# Reading a nanobody interface, mutation by mutation

A glutamate on a β-strand sits at the heart of this site, offering a binder both its charged side chain and its backbone. It belongs to the target, a carboxypeptidase regulatory-like domain-containing protein from Hydrogenophaga.

Target sequence: MPPFLSRPAARWAPVLLTGALAWPGLSSAHSLLLVCQPAADNMVQCKGEFSDGSDAAGMAVSVKAYDERVLAKGTLGGDSTWRFHPPEGEYFVRLEDGGEHSVEVDHTDVKP

Starting nanobody: QWQLVESGGGLVQAGGSLRLSCTASGFTLTPNRSGWYRQTAGNEREWVAFILSGGTTYYADSVKGRFTISRDNAKNTVYLQMNSLKPEDTAVYYCAAFVRYTQIIVRYWGQGTPVTVSS

Modelled complex:
Amino acid sequence: MPPFLSRPAARWAPVLLTGALAWPGLSSAHSLLLVCQPAADNMVQCKGEFSDGSDAAGMAVSVKAYDERVLAKGTLGGDSTWRFHPPEGEYFVRLEDGGEHSVEVDHTDVKP
Amino acid sequence: QWQLVESGGGLVQAGGSLRLSCTASGFTLTPNRSGWYRQTAGNEREWVAFILSGGTTYYADSVKGRFTISRDNAKNTVYLQMNSLKPEDTAVYYCAAFVRYTQIIVRYWGQGTPVTVSS
Repeated sequence: MPPFLSRPAARWAPVLLTGALAWPGLSSAHSLLLVCQPAADNMVQCKGEFSDGSDAAGMAVSVKAYDERVLAKGTLGGDSTWRFHPPEGEYFVRLEDGGEHSVEVDHTDVKP
Repeated sequence: QWQLVESGGGLVQAGGSLRLSCTASGFTLTPNRSGWYRQTAGNEREWVAFILSGGTTYYADSVKGRFTISRDNAKNTVYLQMNSLKPEDTAVYYCAAFVRYTQIIVRYWGQGTPVTVSS
């Protein structure tokens, strides 16, 4: 009949393990990456890939205003790239896998 | 390690109000864009509102004039004040934060808080 308070107030315990390292879904082995750079004809070219080397061909990509208006959209081609004419003003590019994952590149990060 | 925790959802009559809260732990909201989405069964998450690092706000047309997003930097919390609620506002509301890493911005989601607006 030991009460639930019979356990000593252990001086523990800190620690625990690195919980983030124990979660396979949070590992960087399958992180989505996106880089956008200026390209010919006043376009911007974006390339997507996963950190584990998997390609991102066919993934949905869009150019959006900060109020989420879609300014352009498409899918990454077989070379995992996509081009668009940049709109005037502020925008970002979003690449997403149709699930919970997405990454964005802000227009100020479009650099050679 | 990084968490967003929503609260404040519930059942309310049409015309009523609710205030949702989303508190971040493991990172600071202020330098990052944050906001709210909502989702009904069988549909993709729909954007509702954003607040930028500098405090500028944006709203979906369907909620302009009724919803107000704000941030309390000291509490690391973003709020959605929802007034004049309609049955069409019934959804699970998700907090989102857009955290910058060098050249990319990664979106993180909270767990969601359900809101039901009955007529």

Nobody has measured binding here; every structure and outcome is a computed prediction. Numbering runs sequentially along each chain, without an antibody scheme.

That glutamate, target Glu104, initially forms a salt bridge with binder Arg33 in CDR1 and touches Phe98 and Ile105 in CDR3. The binder's CDR2 covers the target loop from Tyr66 to Glu68. Each step mutates the template, meaning the best nanobody so far.

## 1. Gln103 to Arg

Changing Gln103 to Arg gives a design predicted to bind better. In CDR3, the glutamine only grazes target Glu104, Val105 and Asp109, whereas arginine rests against Asp109. A long, positive side chain plausibly suits this acidic spot. Arg103 joins the template.

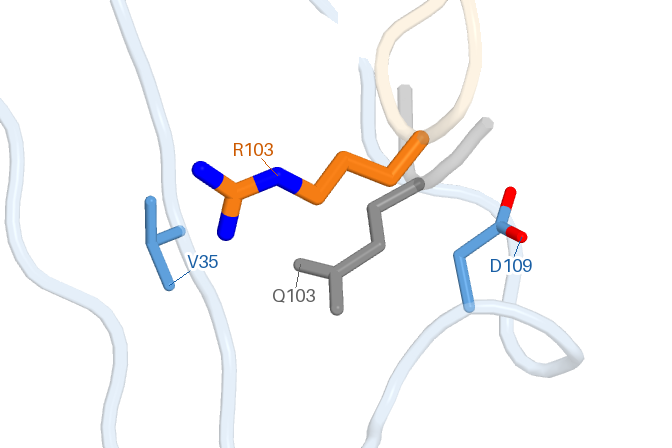
Gln103 to Arg, with the old side chain gray, the new one orange, and target Val35 and Asp109 blue. Here and below, any dashes link polar atoms that lie close in one sampled model; the discussion ignores those that don't recur across predictions.

## 2. Tyr58 to Arg

With Tyr58 to Arg, predicted binding is far worse. This CDR2 tyrosine lies against target Tyr66 and Asp67, and the variant cannot be placed reliably on the target. Although the loop is acidic, positive charge seems a poor substitute for the ring. Tyr58 stays.

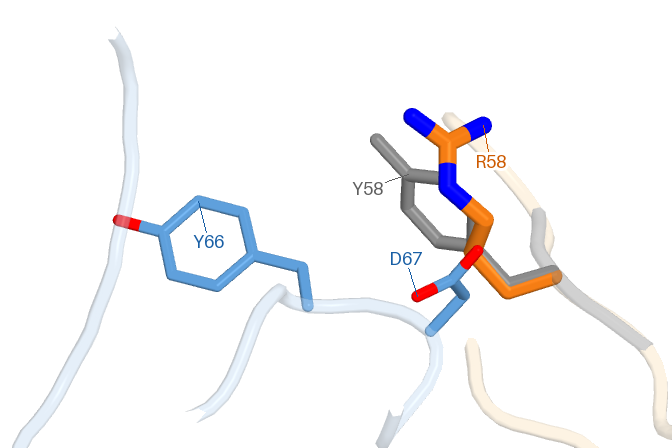
Tyr58 to Arg, overlaid on the template's pose beside target Tyr66 and Asp67.

## 3. Leu52 to Tyr

Mutating Leu52 to Tyr in CDR2 makes predicted binding far better. Leucine already touches target Tyr66; tyrosine keeps that contact and adds a hydrogen bond to its backbone. The broader ring, the new bond or both could be responsible. This variant becomes the template.

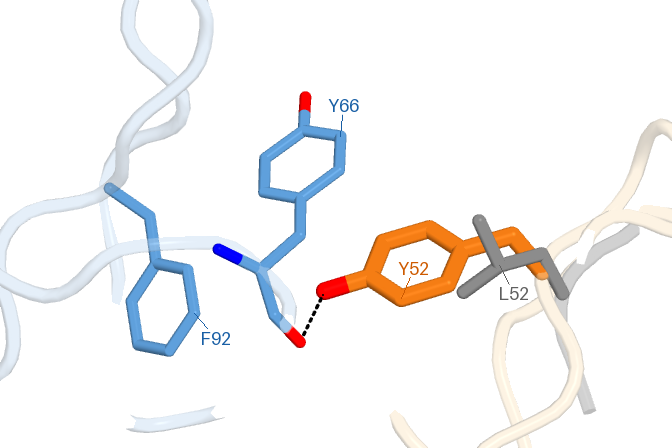
Leu52 to Tyr, with target Tyr66 and Phe92.

## 4. Val106 to Pro

The Val106 to Pro variant is predicted to bind far worse. The CDR3 valine merely brushes target Ser102, and proline brushes His101 as well. However, the nanobody shifts, and its Arg33 gains a salt bridge to target Glu68. Proline restricts the backbone, so it may distort the segment where binder Ile105 pairs with the target strand. The template is unchanged.

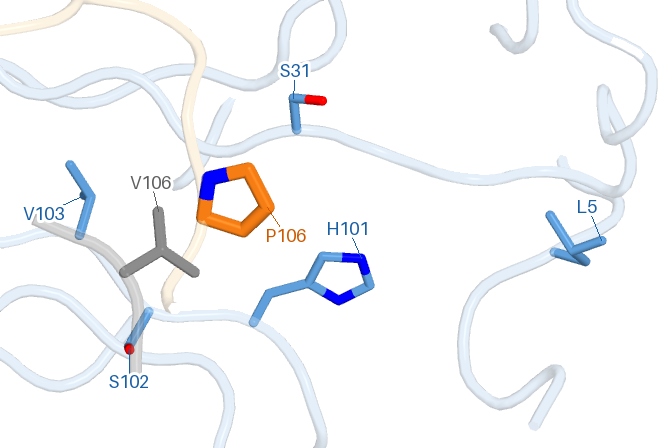
Val106 to Pro, with target His101, Ser102 and Val103.

## 5. Phe98 to Asn, Val106 to Ser

Together, Phe98 to Asn and Val106 to Ser leave predicted binding far worse. In the template, Phe98 leans on target Glu104 and Val106 skims target Ser102; the variant has no dependable pose. Small polar groups may deprive CDR3 of hydrophobic support, though neither mutation can be singled out. Both are dropped.

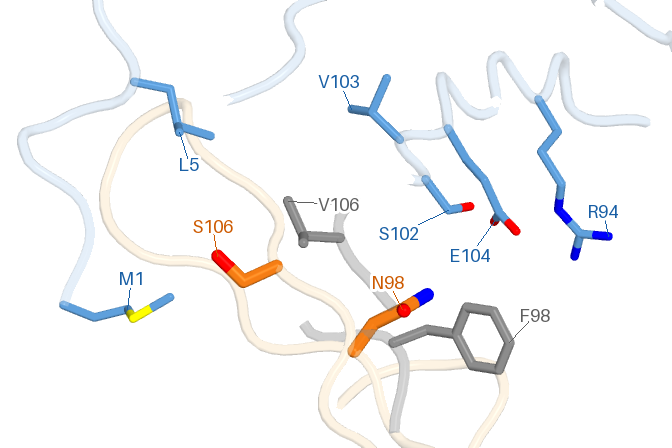
Phe98 to Asn and Val106 to Ser on the template's pose, with target Arg94, Ser102 and Glu104.

## 6. Ile105 to Lys

After Ile105 to Lys, the nanobody is predicted to bind far worse. The backbone hydrogen bond to target Glu104 survives, but side-chain packing against it disappears, and lysine forms no salt bridge in return. Isoleucine's branched, hydrophobic shape probably fits better here, and it is retained.

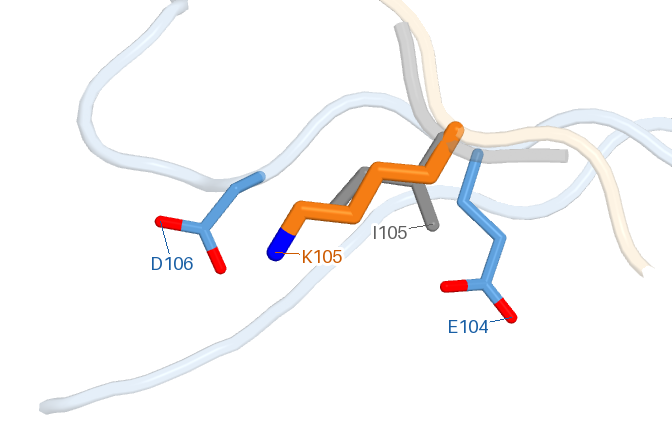
Ile105 to Lys, with target Glu104 and Asp106.

## 7. Phe98 to His, Ile105 to Met

Pairing Phe98 to His with Ile105 to Met worsens predicted binding. Histidine hardly reaches target Arg94 and Glu104, while methionine keeps only the backbone bond to Glu104. Binder Arg33 gains contact with target Phe92, and binder Arg107 stops packing against target Ser102. Looser packing around the glutamate is a likely cost. Neither mutation is kept.

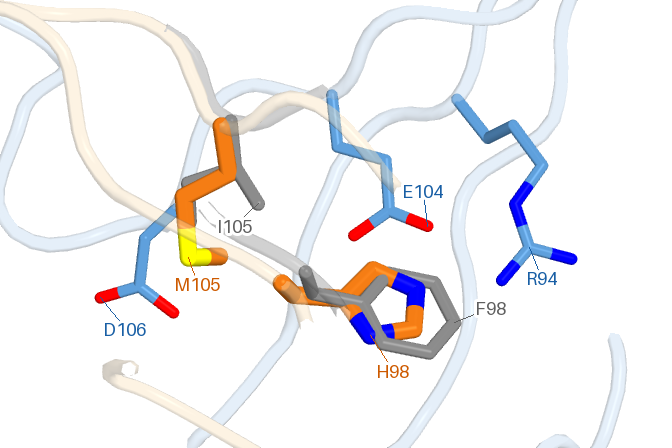
Phe98 to His and Ile105 to Met, with target Arg94, Glu104 and Asp106.

## 8. Tyr52 to Val

Tyr52 to Val yields a design predicted to bind far worse. Valine loses both the packing and the hydrogen bond with target Tyr66, presumably because it is too short. The nanobody settles differently, with its framework Arg45 gaining a salt bridge to target Glu100. The template keeps Tyr52.

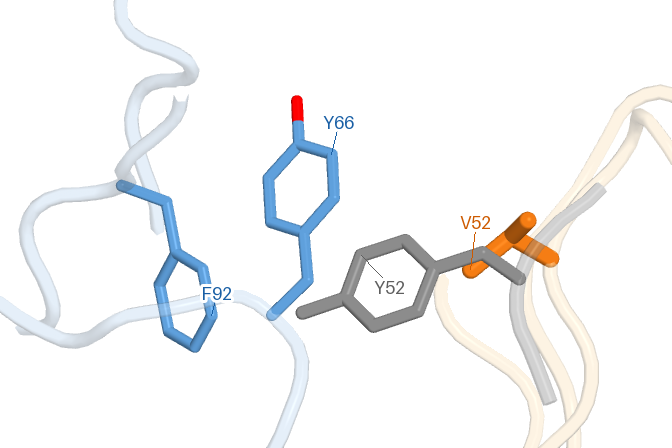
Tyr52 to Val, with target Tyr66 and Phe92.

## 9. Arg103 to Asn, Ile104 to Leu, Ile105 to Leu

Combining Arg103 to Asn, Ile104 to Leu and Ile105 to Leu makes predicted binding far worse. In the current template, Arg103 hydrogen-bonds to the backbone of target Asp109 and Lys111, while the isoleucines lie against target Val103 and Glu104. The variant's placement is uncertain. Shorter reach could contribute, as could losing β-branching, the fork next to the backbone that favors extended strands. The template stands.

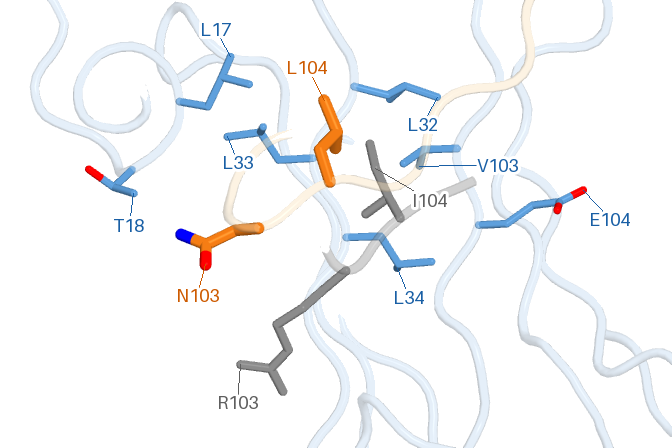
Arg103 to Asn and Ile104 to Leu, with target Leu32, Leu34, Val103 and Glu104.

## 10. Arg33 to Tyr, Thr102 to Lys, Ile104 to Leu

A variant carrying Arg33 to Tyr, Thr102 to Lys and Ile104 to Leu is predicted to bind far worse. It finds no convincing pose. The mutations remove the salt bridge to target Glu104, alter a faint contact with target Asp109 and reshape the side chain facing target Val103. The lost bridge is a reasonable suspect, but is not isolated. None carries forward.

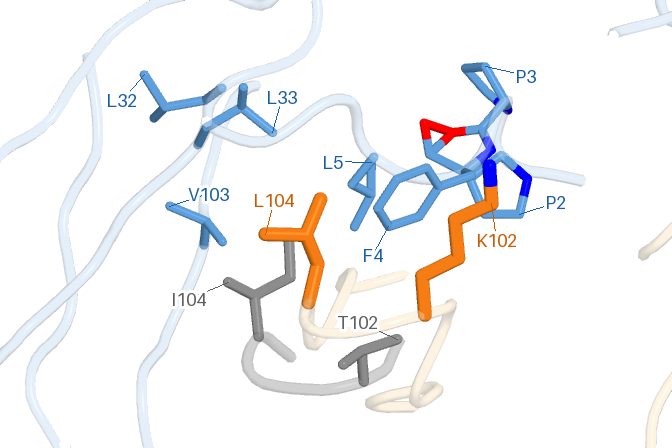
Thr102 to Lys and Ile104 to Leu on the template's pose, with target Leu32, Leu33 and Val103.

## 11. Pro31 to Ile, Phe98 to Tyr

Together, Pro31 to Ile and Phe98 to Tyr make predicted binding better. Position 31 in CDR1 has no lasting target contact either way. Tyr98 still leans on target Glu104, and adds a hydrogen bond to target Arg94. Binder Arg33 gains a salt bridge to target Glu68 and contact with Phe92, while binder Arg107 loses its hydrogen bond to target Ser102. Either the added hydroxyl or an altered CDR1 could matter. Both mutations enter the template.

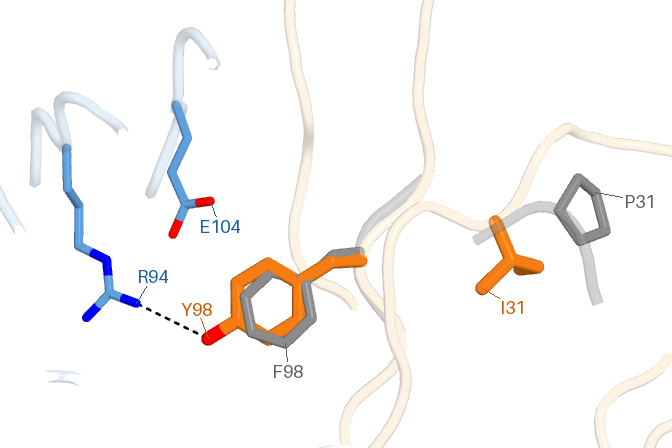
Pro31 to Ile and Phe98 to Tyr, with target Arg94 and Glu104.

## 12. Ile105 to Thr

With Ile105 to Thr, the design is predicted to bind worse. Both residues make the same backbone bond to target Glu104, so the contacts do not explain the difference. Threonine is also β-branched, which suggests that size or hydrophobicity matters too. Ile105 remains.

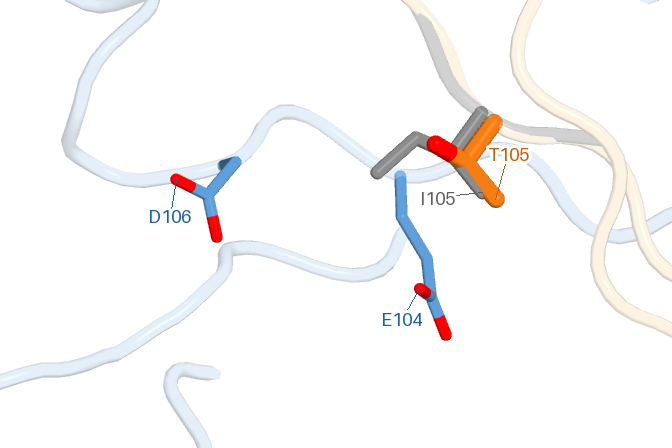
Ile105 to Thr, with target Glu104 and Asp106.

## 13. Leu29 to Gly, Ser34 to Met, Tyr52 to Phe

The combination of Leu29 to Gly, Ser34 to Met and Tyr52 to Phe is predicted to bind better. Neither CDR1 position, 29 or 34, steadily touches the target before or after. Phe52 gives up the hydrogen bond but lies against target Phe92 as well as Tyr66. Binder Ile105 also reaches that phenylalanine, and binder Arg107 pairs backbones with target Ser102, while binder Arg33 loses its bridge to target Glu68.

The hydroxyl at 52 thus appears dispensable here, although no single mutation can claim the gain. All three are carried forward.

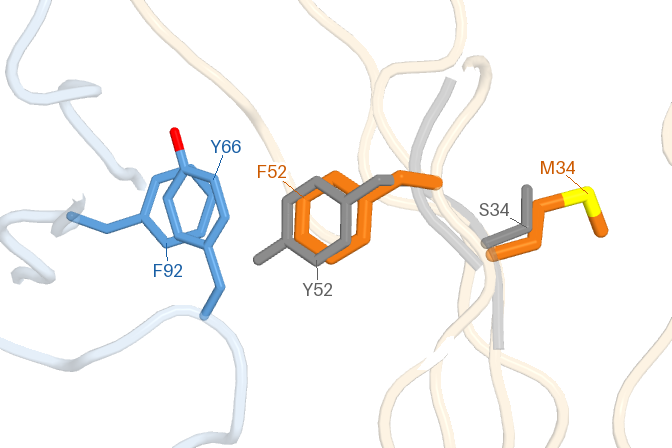
Tyr52 to Phe and Ser34 to Met, with target Tyr66 and Phe92.

## 14. Tyr98 to Phe

Returning Tyr98 to Phe leaves predicted binding about the same. Either ring rests on target Glu104, and in this template Tyr98 no longer bonds to target Arg94. Binder Arg33 and Phe52 lose touch with target Phe92, while binder Arg103 escapes the like charge of target Lys111. The ring seems to matter more than its hydroxyl. Tyr98 stays.

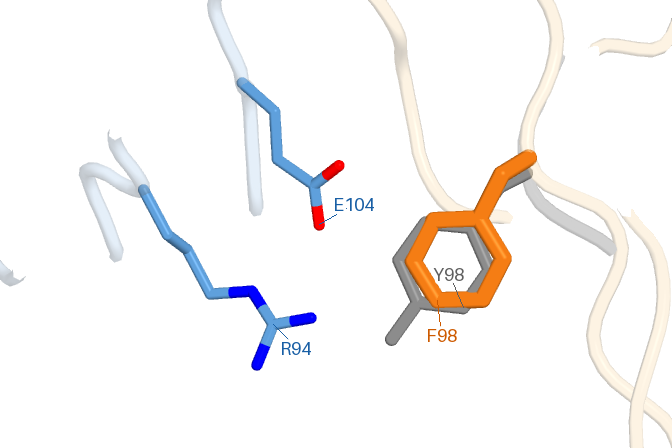
Tyr98 to Phe, with target Arg94 and Glu104.

## 15. Arg33 to Tyr, Val106 to Ala

Arg33 to Tyr plus Val106 to Ala gives far worse predicted binding. Although close to the positive target Arg94, binder Arg33 bridges to target Glu104 and touches Phe92. Binder Val106 only skims target Ser102. No reliable pose emerges, perhaps because the charge pair is gone, though valine may also support CDR3. Both mutations are discarded.

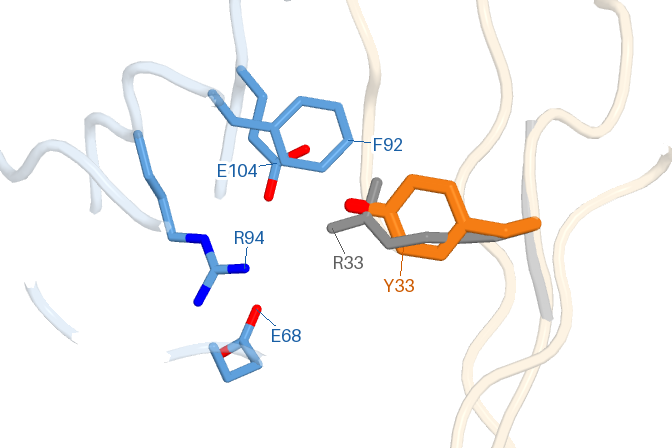
Arg33 to Tyr on the template's pose, with target Glu68, Phe92, Arg94 and Glu104.

## 16. Arg33 to Met, Ile104 to Met

With Arg33 to Met and Ile104 to Met, the nanobody is predicted to bind far worse. Its position on the target is unresolved. Methionine offers neither arginine's charge for target Glu104 nor isoleucine's branched shape for target Val103. Each Arg33 replacement has fared poorly, but always alongside other mutations, so its importance remains an inference. The template holds.

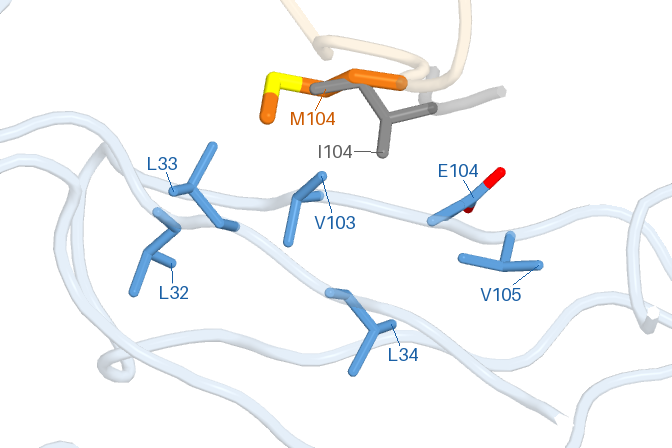
Ile104 to Met on the template's pose, with target Leu32, Leu34 and Val103.

## 17. Arg100 to Tyr, Arg107 to His

Changing Arg100 to Tyr and Arg107 to His in CDR3 makes predicted binding worse. Tyr100 trades a salt bridge with target Asp109 for a hydrogen bond and packing. His107 keeps the contacts with target Ser102 and avoids repulsion from Arg94, but loses the bridge to target Glu96. Binder Ile104 gains packing against target Leu33 and Leu34, as does binder Ile105 against target Glu104. These gains apparently fail to repay the lost charge pairs, and both arginines stay.

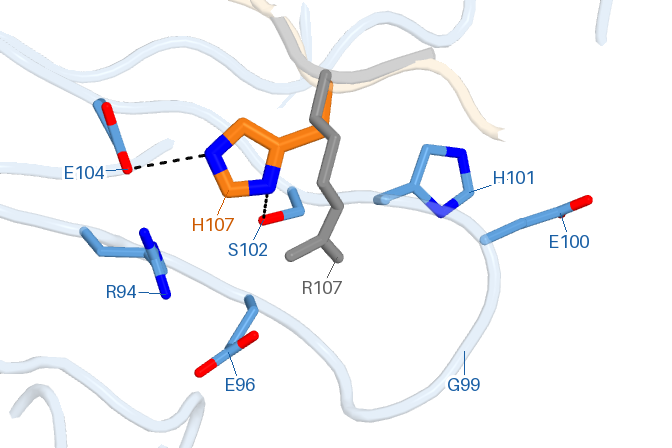
Arg107 to His, with target Arg94, Glu96 and Ser102.

## 18. Phe50 to Met

The Phe50 to Met variant is predicted to bind about as well as the template. This CDR2 position loses its contact with target Glu68, and binder Arg33, Phe52 and Ile105 lose theirs with target Phe92. Binder Tyr98 regains a hydrogen bond to target Arg94, which may compensate. Phe50 is retained.

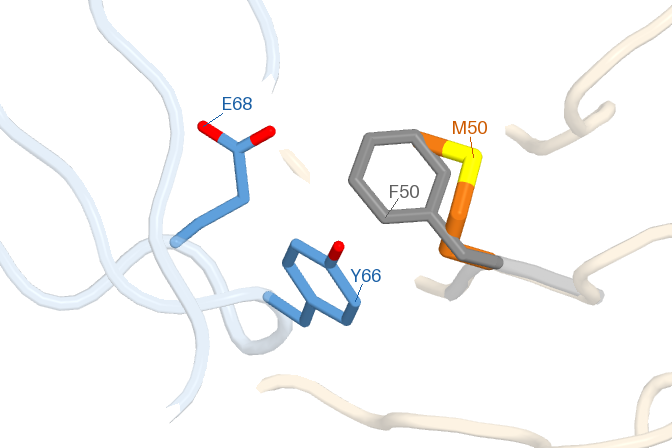
Phe50 to Met, with target Tyr66 and Glu68.

## The resulting design

The best design is the template from step 13, predicted to bind far better than the start and modelled with a confident interface. Its net mutations are Leu29 to Gly, Pro31 to Ile, Ser34 to Met, Leu52 to Phe, Phe98 to Tyr and Gln103 to Arg.

Final nanobody: QWQLVESGGGLVQAGGSLRLSCTASGFTGTINRMGWYRQTAGNEREWVAFIFSGGTTYYADSVKGRFTISRDNAKNTVYLQMNSLKPEDTAVYYCAAYVRYTRIIVRYWGQGTPVTVSS

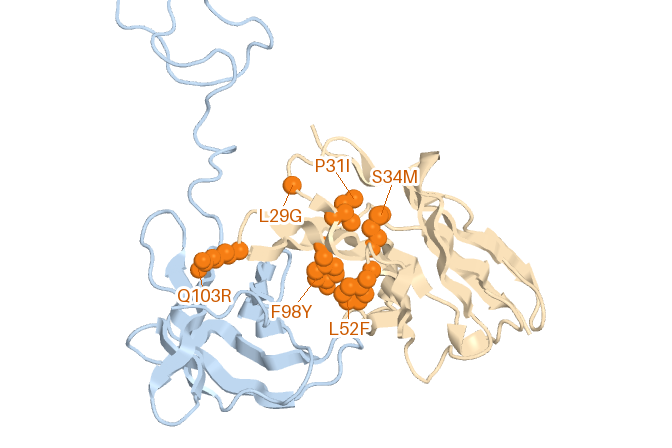
The whole final complex, with the target pale blue, the binder pale orange and side chains that differ from the start as orange spheres.

## What this target wants

The predictions favor a CDR3 that pairs its backbone with target Ser102 and Glu104, with isoleucine at binder position 105. Isoleucine also appears to suit binder position 104, against target Val103, though it is never changed alone.

They also favor aromatic rings: Phe or Tyr at binder position 52 and Tyr at 58 around target Tyr66, and Phe or Tyr at binder position 98 over target Glu104. Binder position 50 is more forgiving, accepting methionine.

Arginines at binder positions 33, 100, 103 and 107 meet the target's acidic Glu104, Asp109 and Glu96, although only Arg103 is tested by itself. Positive charge is not welcome everywhere, however. The predictions argue against Arg at binder position 58, Lys or Thr at 105, a side chain as short as Val at 52, and Pro at 106.